Biochemist: How does a helical binder hold on to a patch of strands and loops that mixes greasy side chains, acidic groups and exposed backbone? Any polar group it buries needs a partner to make up for lost water. The target is an immunoglobulin domain protein from Strongyloidea.

Its sequence is: MRSYFPARPVVSVNSSDSMSVSPSDPSLVVAAPLHVSMESTAHIICPVNGYPHPLIVWYKDGIPLETSTKVSFHKNTVEINRIEDEDAGIYRCVASNQFPIYVDGPEQEFEVKVDRQLRISG

The starting 86-residue minibinder is: HSELFSLLRHYLERLEGAKNDEEIEEREEELARVLEEHEEELSEEARLAFRLRRAVKNQNPDNESELSRRVRIRILRRILRLVARQ

A model of the two together, with the target as the first chain:
């Protein structure tokens, strides 16, 4: 028996950023840019909740990010170590989950995308 | 169809014939290993798709949901369609 109801992914209202929904894609939210210093560690949070916990996939400038010593993932966060000029760009998290909308019905996928520009302060 | 397509189709058919979760996991990994061994023969688009499959798996190591599995298998099917067009 489930202890709570399934819920499609939604952007968290308590995020500290200004956010806007894309006029051309209602599943895309654009967050405020994140400013980080050279050689620091950046933490970019996918500000999304959902039940079941969403599957989150991160992209940079349209290309899926790979795990490495520089780039790691934990829960809703991507961590980028030793920030360089080349790390600037648009980071997208795609958060999705799947559940039946009605009892014994087919499962349906739900997704939301959040874009955040990473800028290096200089 | 190419020799690569015929090889990959064989493994996809094995995956689609799996009867339980353990077989699905094993045969998904078999197909992925074969793809890795032949990665230099893939088009750019197919290589990007294979990169996405790795990202889904490696960015979410603790996510054992059916959605994660379905997404990974869907990507593998797309790769075969791309190889068929080479």
């Amino acid at each position: 028996m489930r202890s709570y109801f399934p819920a499609r992914p939604v952007v968290s209202v308590n995020s500290s950023d200004s956010m806007s929904v894309s006029p051309s894609d209602p599943s895309l939210v654009v967050a405020a840019p994140l400013h980080v210093s050279m050689e620091s560690t950046a933490h970019i949070i996918c500000p999304v909740n959902g039940y079941p916990h969403p599957l989150i996939v991160w992209y940079k400038d349209g290309i899926p990010l790979e795990t490495s010593t520089k780039v790691s993932f934990h829960k809703n966060t991507v961590e980028i170590n030793r920030i360089e000029d080349e790390d600037a760009g648009i980071y997208r998290c795609v958060a999705s989950n799947q559940f039946p909308i009605y009892v014994d019905g087919p499962e349906q996928e739900f997704e939301v995308k959040v874009d955040r520009q990473l800028r290096i302060s200089g | 169809h190419s020799e690569l397509f015929s090889l990959l189709r064989h493994y996809l058919e094995r995956l689609e014939g799996a009867k339980n979760d353990e077989e699905i996991e094993e045969r998904e990994e078999e197909l992925a290993r074969v793809l890795e061994e032949h990665e230099e023969e893939l088009s750019e688009e197919a290589r990007l798709a294979f990169r996405l499959r790795r990202a889904v798996k490696n960015q979410n190591p603790d996510n054992e949901s059916e959605l994660s599995r379905r997404v990974r298998i869907r990507i593998l099917r797309r790769i075969l369609r791309l190889v068929a067009r080479q």

Structural biologist: The structures and outcomes here are all computed, not measured. Each trial makes a replacement in the best design so far, the parent, and is compared with it.

Biochemist: Binder Leu52, in helix 3, rests against target Tyr59 and Pro64. Is the variant with phenylalanine in place of Leu52 a stronger binder?

Structural biologist: No, it's predicted to be far weaker. The ring touches target Val57 and Tyr59 but leaves Pro64, suggesting that it fits this spot less well than a branched chain.

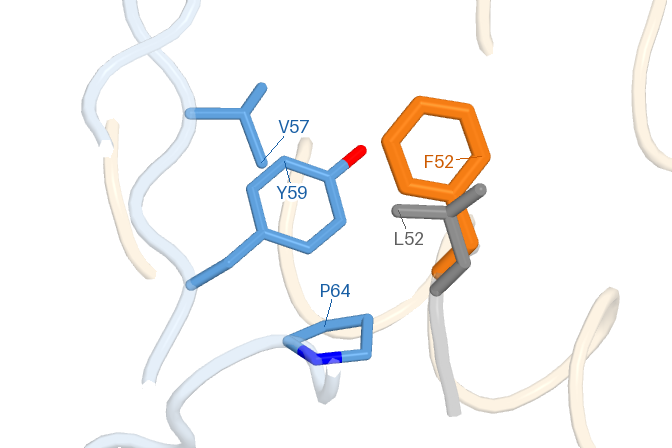
Phenylalanine (orange) in place of binder Leu52 (gray), with target Val57, Tyr59 and Pro64 in blue. The close-ups each come from a single predicted structure, whose polar contacts are dashed; the text follows the consensus of the predictions, so the two can differ.

Biochemist: Binder Gln59, in helix 3, touches target Val57, Trp58 and Phe73 and hydrogen-bonds to the backbone of Trp58 and Leu65. Does methionine in its place strengthen binding?

Structural biologist: No, predicted binding gets much weaker. Methionine touches all those residues, and new contacts appear nearby, but it lacks the amide's hydrogen bonds. Packing apparently cannot compensate.

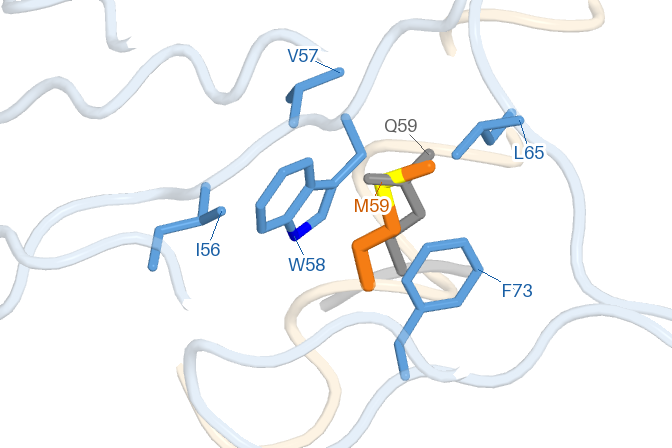
Methionine in place of binder Gln59, with target Val57, Trp58, Leu65 and Phe73.

Biochemist: Binder Arg70, in helix 4, hydrogen-bonds to target Gln98 and forms a salt bridge with Glu107. With lysine in its place, how well does the design bind?

Structural biologist: About as well as before, by prediction, so arginine stays. Lysine keeps the salt bridge, and the lost hydrogen bond seems to matter little.

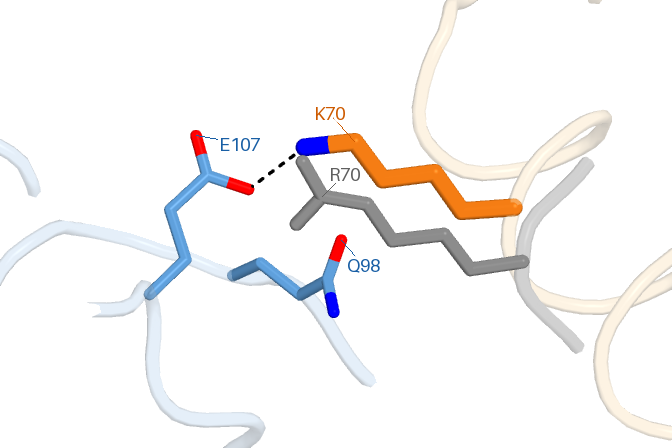
Lysine in place of binder Arg70, with target Gln98 and Glu107.

Biochemist: Binder Arg51, in helix 3, lies against target Ile63, Pro64 and Glu66, bonding to the proline's backbone and pairing with the glutamate. If I skip alanine in its place, am I missing a better binder?

Structural biologist: No, computed binding is about the same. Alanine only grazes target Pro64 and Glu66. Perhaps arginine's contacts barely repay the cost of immobilizing it and shedding water.

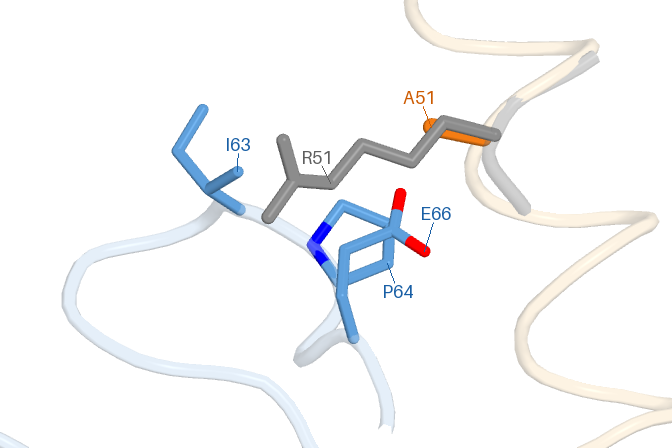
Alanine in place of binder Arg51, with target Ile63, Pro64 and Glu66.

Biochemist: Back to binder Gln59, with its bonds to the target backbone. Would phenylalanine in its place tighten or loosen the grip?

Structural biologist: Loosen it greatly, the predictions say. No reliable arrangement emerges, so I can only infer that a bulky ring unable to make those bonds suits the site poorly.

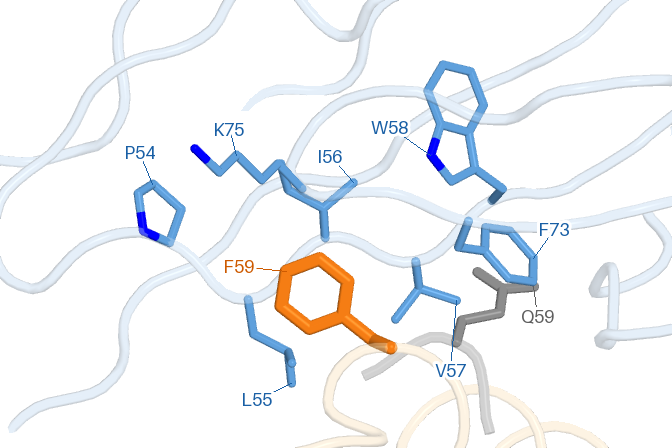
Phenylalanine in place of binder Gln59, with target residues including Val57, Trp58 and Phe73.

Biochemist: Is the variant with tyrosine in place of that same backbone-bonding Gln59 a stronger binder?

Structural biologist: No, it's expected to be much weaker. Its placement is also uncertain. A hydroxyl at the tip of a rigid ring probably cannot stand in for the amide.

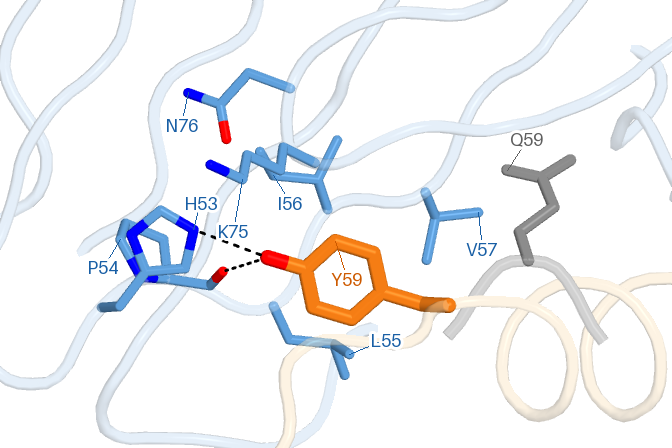
Tyrosine in place of binder Gln59, with target residues including Leu55, Ile56 and Val57.

Biochemist: Does glutamate in place of binder Gln59, presenting a similar shape to the target backbone, strengthen binding?

Structural biologist: No, modelled binding falls sharply, again without a trustworthy pose. Glutamate's carboxylate cannot donate a hydrogen bond, and burying its charge is probably costly.

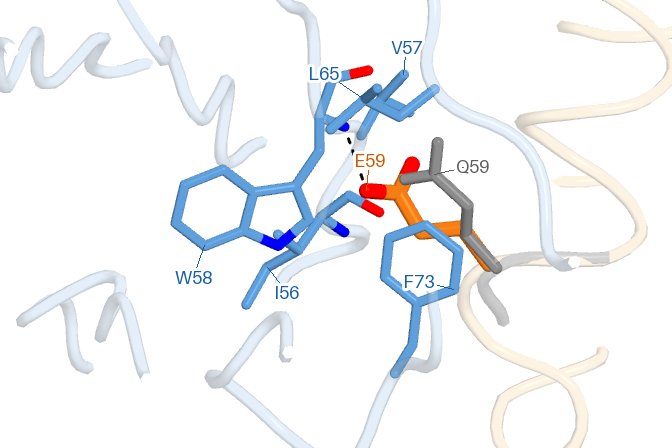
Glutamate in place of binder Gln59, with target Val57, Trp58, Leu65 and Phe73.

Biochemist: Binder Ser68, in helix 4, touches target Leu55. How well does the design bind with isoleucine in its place?

Structural biologist: Predicted binding is much as before. Isoleucine still meets Leu55, while binder Leu48 and Val56 pick up target Ile63 and Val57, respectively. That extra packing apparently adds little.

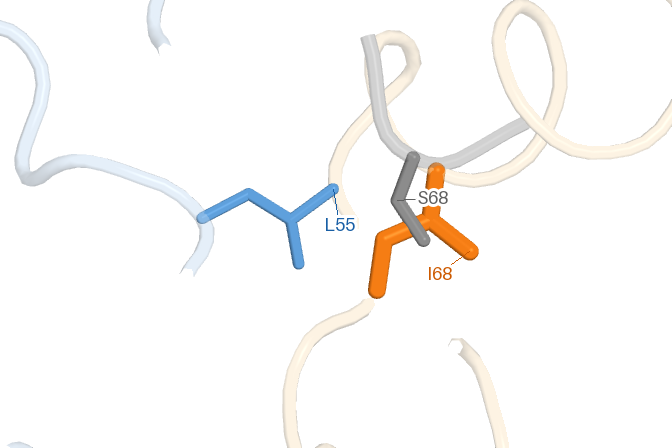
Isoleucine in place of binder Ser68, with target Leu55.

Biochemist: Binder Arg74, in helix 4, forms a salt bridge with target Glu109. Would passing over isoleucine in its place mean missing a better binder?

Structural biologist: No, it's predicted to bind about the same. Isoleucine makes no lasting contact, binder Arg70 loses target Glu107, and binder Val71 loses target Leu55. These interactions appear dispensable here.

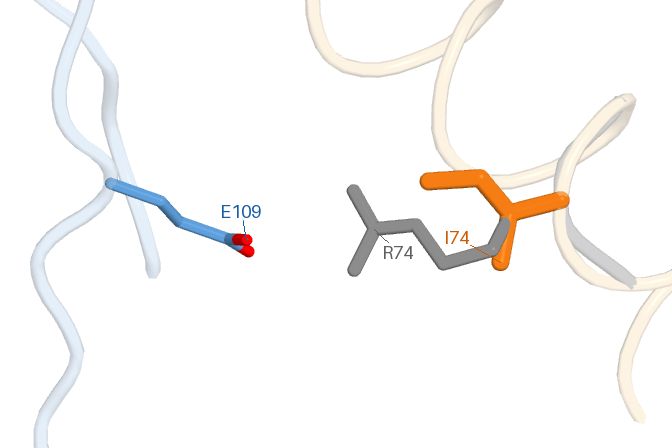
Isoleucine in place of binder Arg74, with target Glu109.

Biochemist: The parent is still the starting design, whose loop residue Asn20 has no stable contact with the target. Would serine in its place tighten or loosen the grip?

Structural biologist: Tighten it, by prediction, and this variant becomes the parent. Serine has no stable target contact either, so the contacts don't explain the gain.

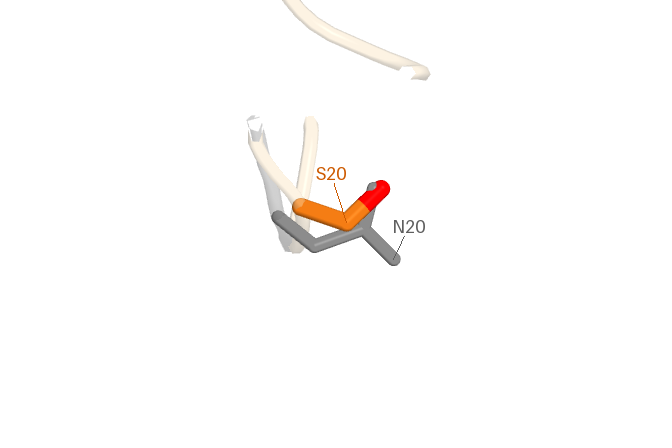
Serine in place of binder Asn20, with no target residue near enough to draw.

Biochemist: Binder Asn58, in helix 3, just brushes target Thr67. Is the variant with serine in its place a stronger binder?

Structural biologist: No, it's computed to be weaker. Serine hydrogen-bonds with Thr67 and some packing appears nearby, but binder Arg51 stops packing against target Glu66, and binder Ser68 leaves target Leu55. The rearrangement may cost more than it gains.

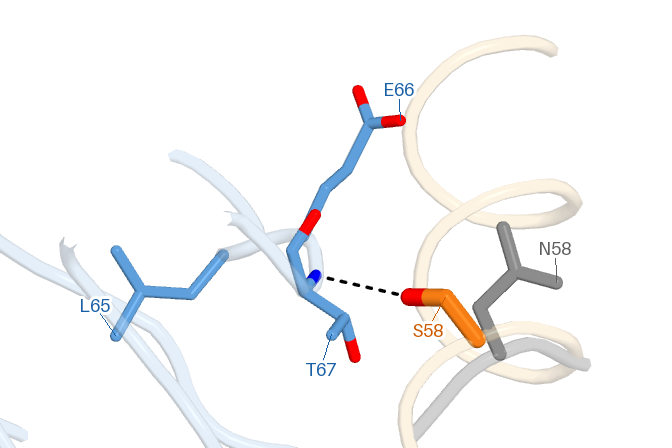
Serine in place of binder Asn58, with target Leu65, Glu66 and Thr67.

Biochemist: In this parent, binder Leu67 in helix 4 nestles against target Leu55, Ser96, Asn97, Gln98 and Glu109. Does phenylalanine in its place strengthen binding?

Structural biologist: Yes, it strengthens predicted binding, and it is carried forward with Ser20. The ring meets the same residues, while target Leu55 trades binder Ser68 for Asn63. A broad, flat side chain may cover this strand surface better.

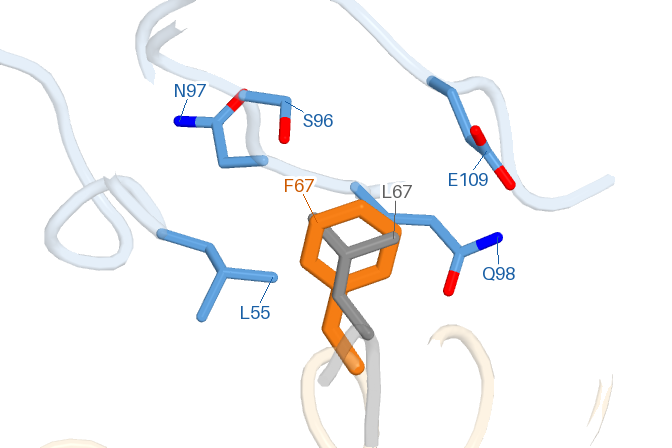
Phenylalanine in place of binder Leu67, with target Leu55, Ser96, Asn97, Gln98 and Glu109.

Biochemist: With histidine in place of binder Phe67 on that same patch, how well does the design bind?

Structural biologist: It's expected to bind about as well, so phenylalanine stays. Histidine keeps those neighbours and hydrogen-bonds to target Ser96 and Gln98, while binder Arg70 loses its bond to Gln98. The shared ring shape may be what counts.

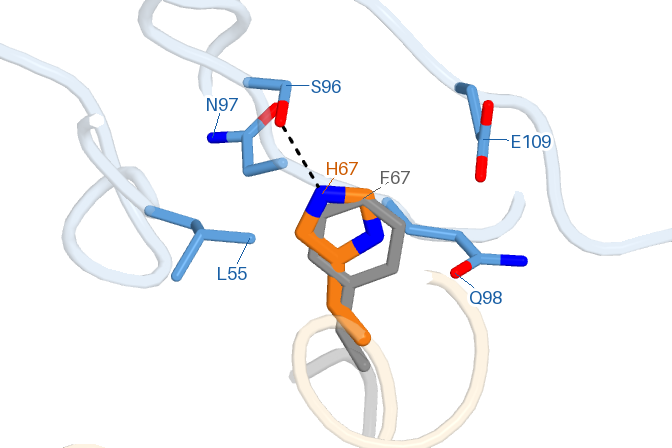
Histidine in place of binder Phe67, with target Leu55, Ser96, Asn97, Gln98 and Glu109.

Biochemist: Suppose I skip asparagine in place of binder Phe67, the ring covering those strands. Am I missing a better binder?

Structural biologist: No, predicted binding declines. Asparagine bonds to the backbone of target Ser96 but gives up the ring's packing, which is probably worth more.

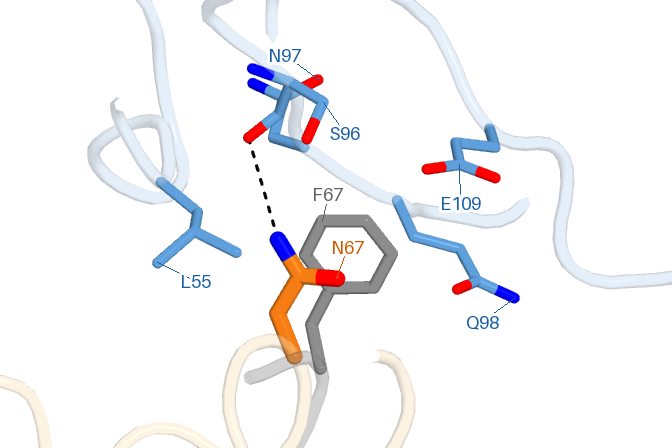
Asparagine in place of binder Phe67, with target Leu55, Ser96, Asn97, Gln98 and Glu109.

Biochemist: Binder Asn60, in a loop, touches target Leu55 and hydrogen-bonds to the backbone of Ile56. Would isoleucine in its place tighten or loosen the grip?

Structural biologist: Loosen it severely, as modelled. Isoleucine still touches Leu55 but cannot make the bond, and binder Val56 and Asn63 lose contact with that leucine. The amide probably anchors this loop to the strand.

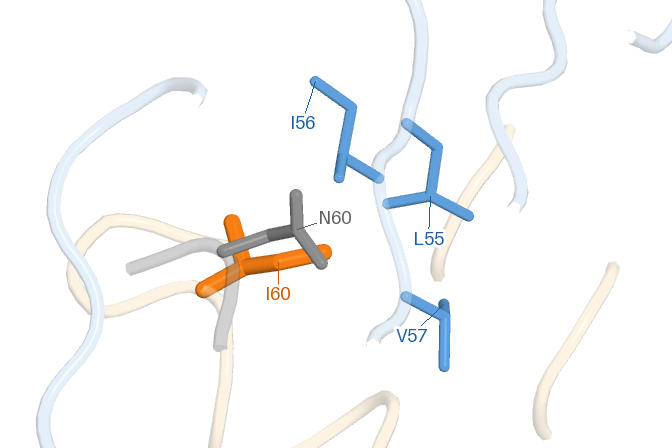
Isoleucine in place of binder Asn60, with target Leu55, Ile56 and Val57.

Biochemist: Binder Ser68 now only skims target Leu55. Is the variant with alanine in its place a stronger binder?

Structural biologist: No, it's predicted to bind about as well, and serine stays. Alanine settles against Leu55 as binder Asn63 loses that contact, possibly an even trade.

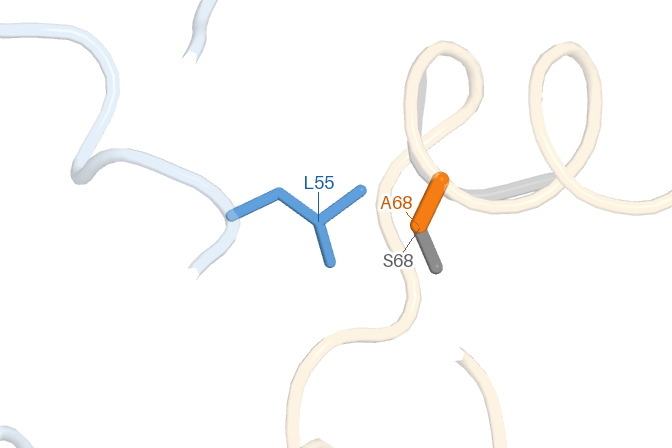
Alanine in place of binder Ser68, with target Leu55.

Biochemist: Binder Arg54, in helix 3, forms a salt bridge with target Glu66. Does asparagine in its place strengthen binding?

Structural biologist: No, computed binding stays about the same. Asparagine makes no persistent target contact. The bridge may be redundant, since binder Arg51 also pairs with Glu66.

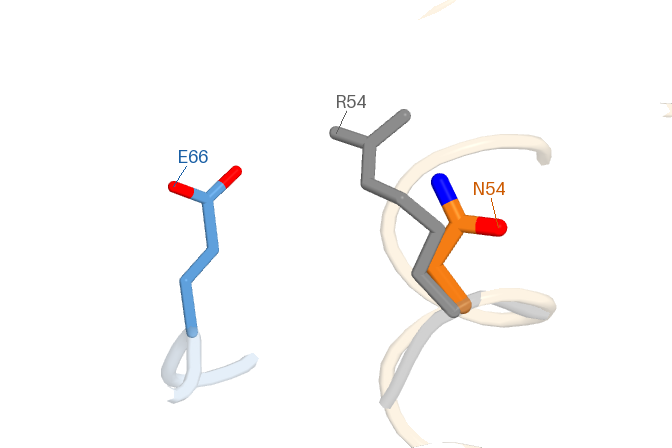
Asparagine in place of binder Arg54, with target Glu66.

Biochemist: Which design comes out best overall?

Structural biologist: The one with serine in place of Asn20 and phenylalanine in place of Leu67. It is predicted to bind better than the start, and its interface is modelled with confidence.

Its sequence is: HSELFSLLRHYLERLEGAKSDEEIEEREEELARVLEEHEEELSEEARLAFRLRRAVKNQNPDNESEFSRRVRIRILRRILRLVARQ

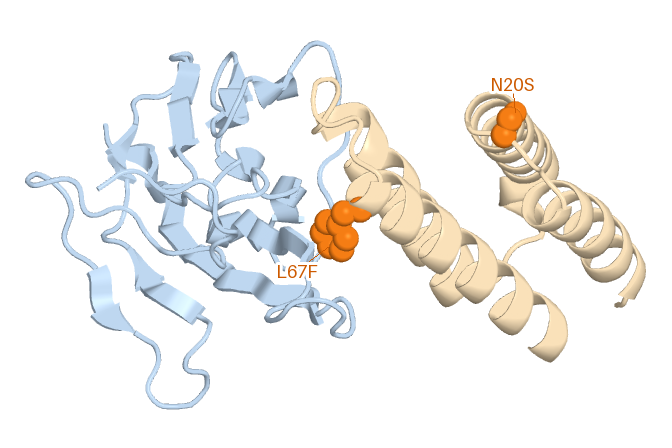
The final complex, with the target pale blue, the binder pale orange, and the changed side chains, Ser20 and Phe67, as orange spheres.

Biochemist: So what does this target want from a binder?

Structural biologist: The predictions favor neutral amides at binder positions 59 and 60: glutamine bonding to the backbone of target Trp58 and Leu65, and asparagine to that of Ile56. They favor leucine at binder position 52, against target Tyr59 and Pro64, and a flat ring at 67, phenylalanine or histidine, over target Leu55 and Ser96 through Gln98. Serine is also preferred at binder position 20, for reasons unknown.

The binder's arginines at 51, 54, 70 and 74 each tolerate the replacement tried, though that says nothing about losing them together, and position 68 accepts serine, alanine or isoleucine. The predictions argue against methionine, aromatic rings or an acid at 59, isoleucine at 60, phenylalanine at 52, serine at 58 and asparagine at 67. Extra contacts alone are a poor guide: the favored designs keep hydrogen bonds where the target offers backbone along one strand, and lay a ring across the neighbouring surface.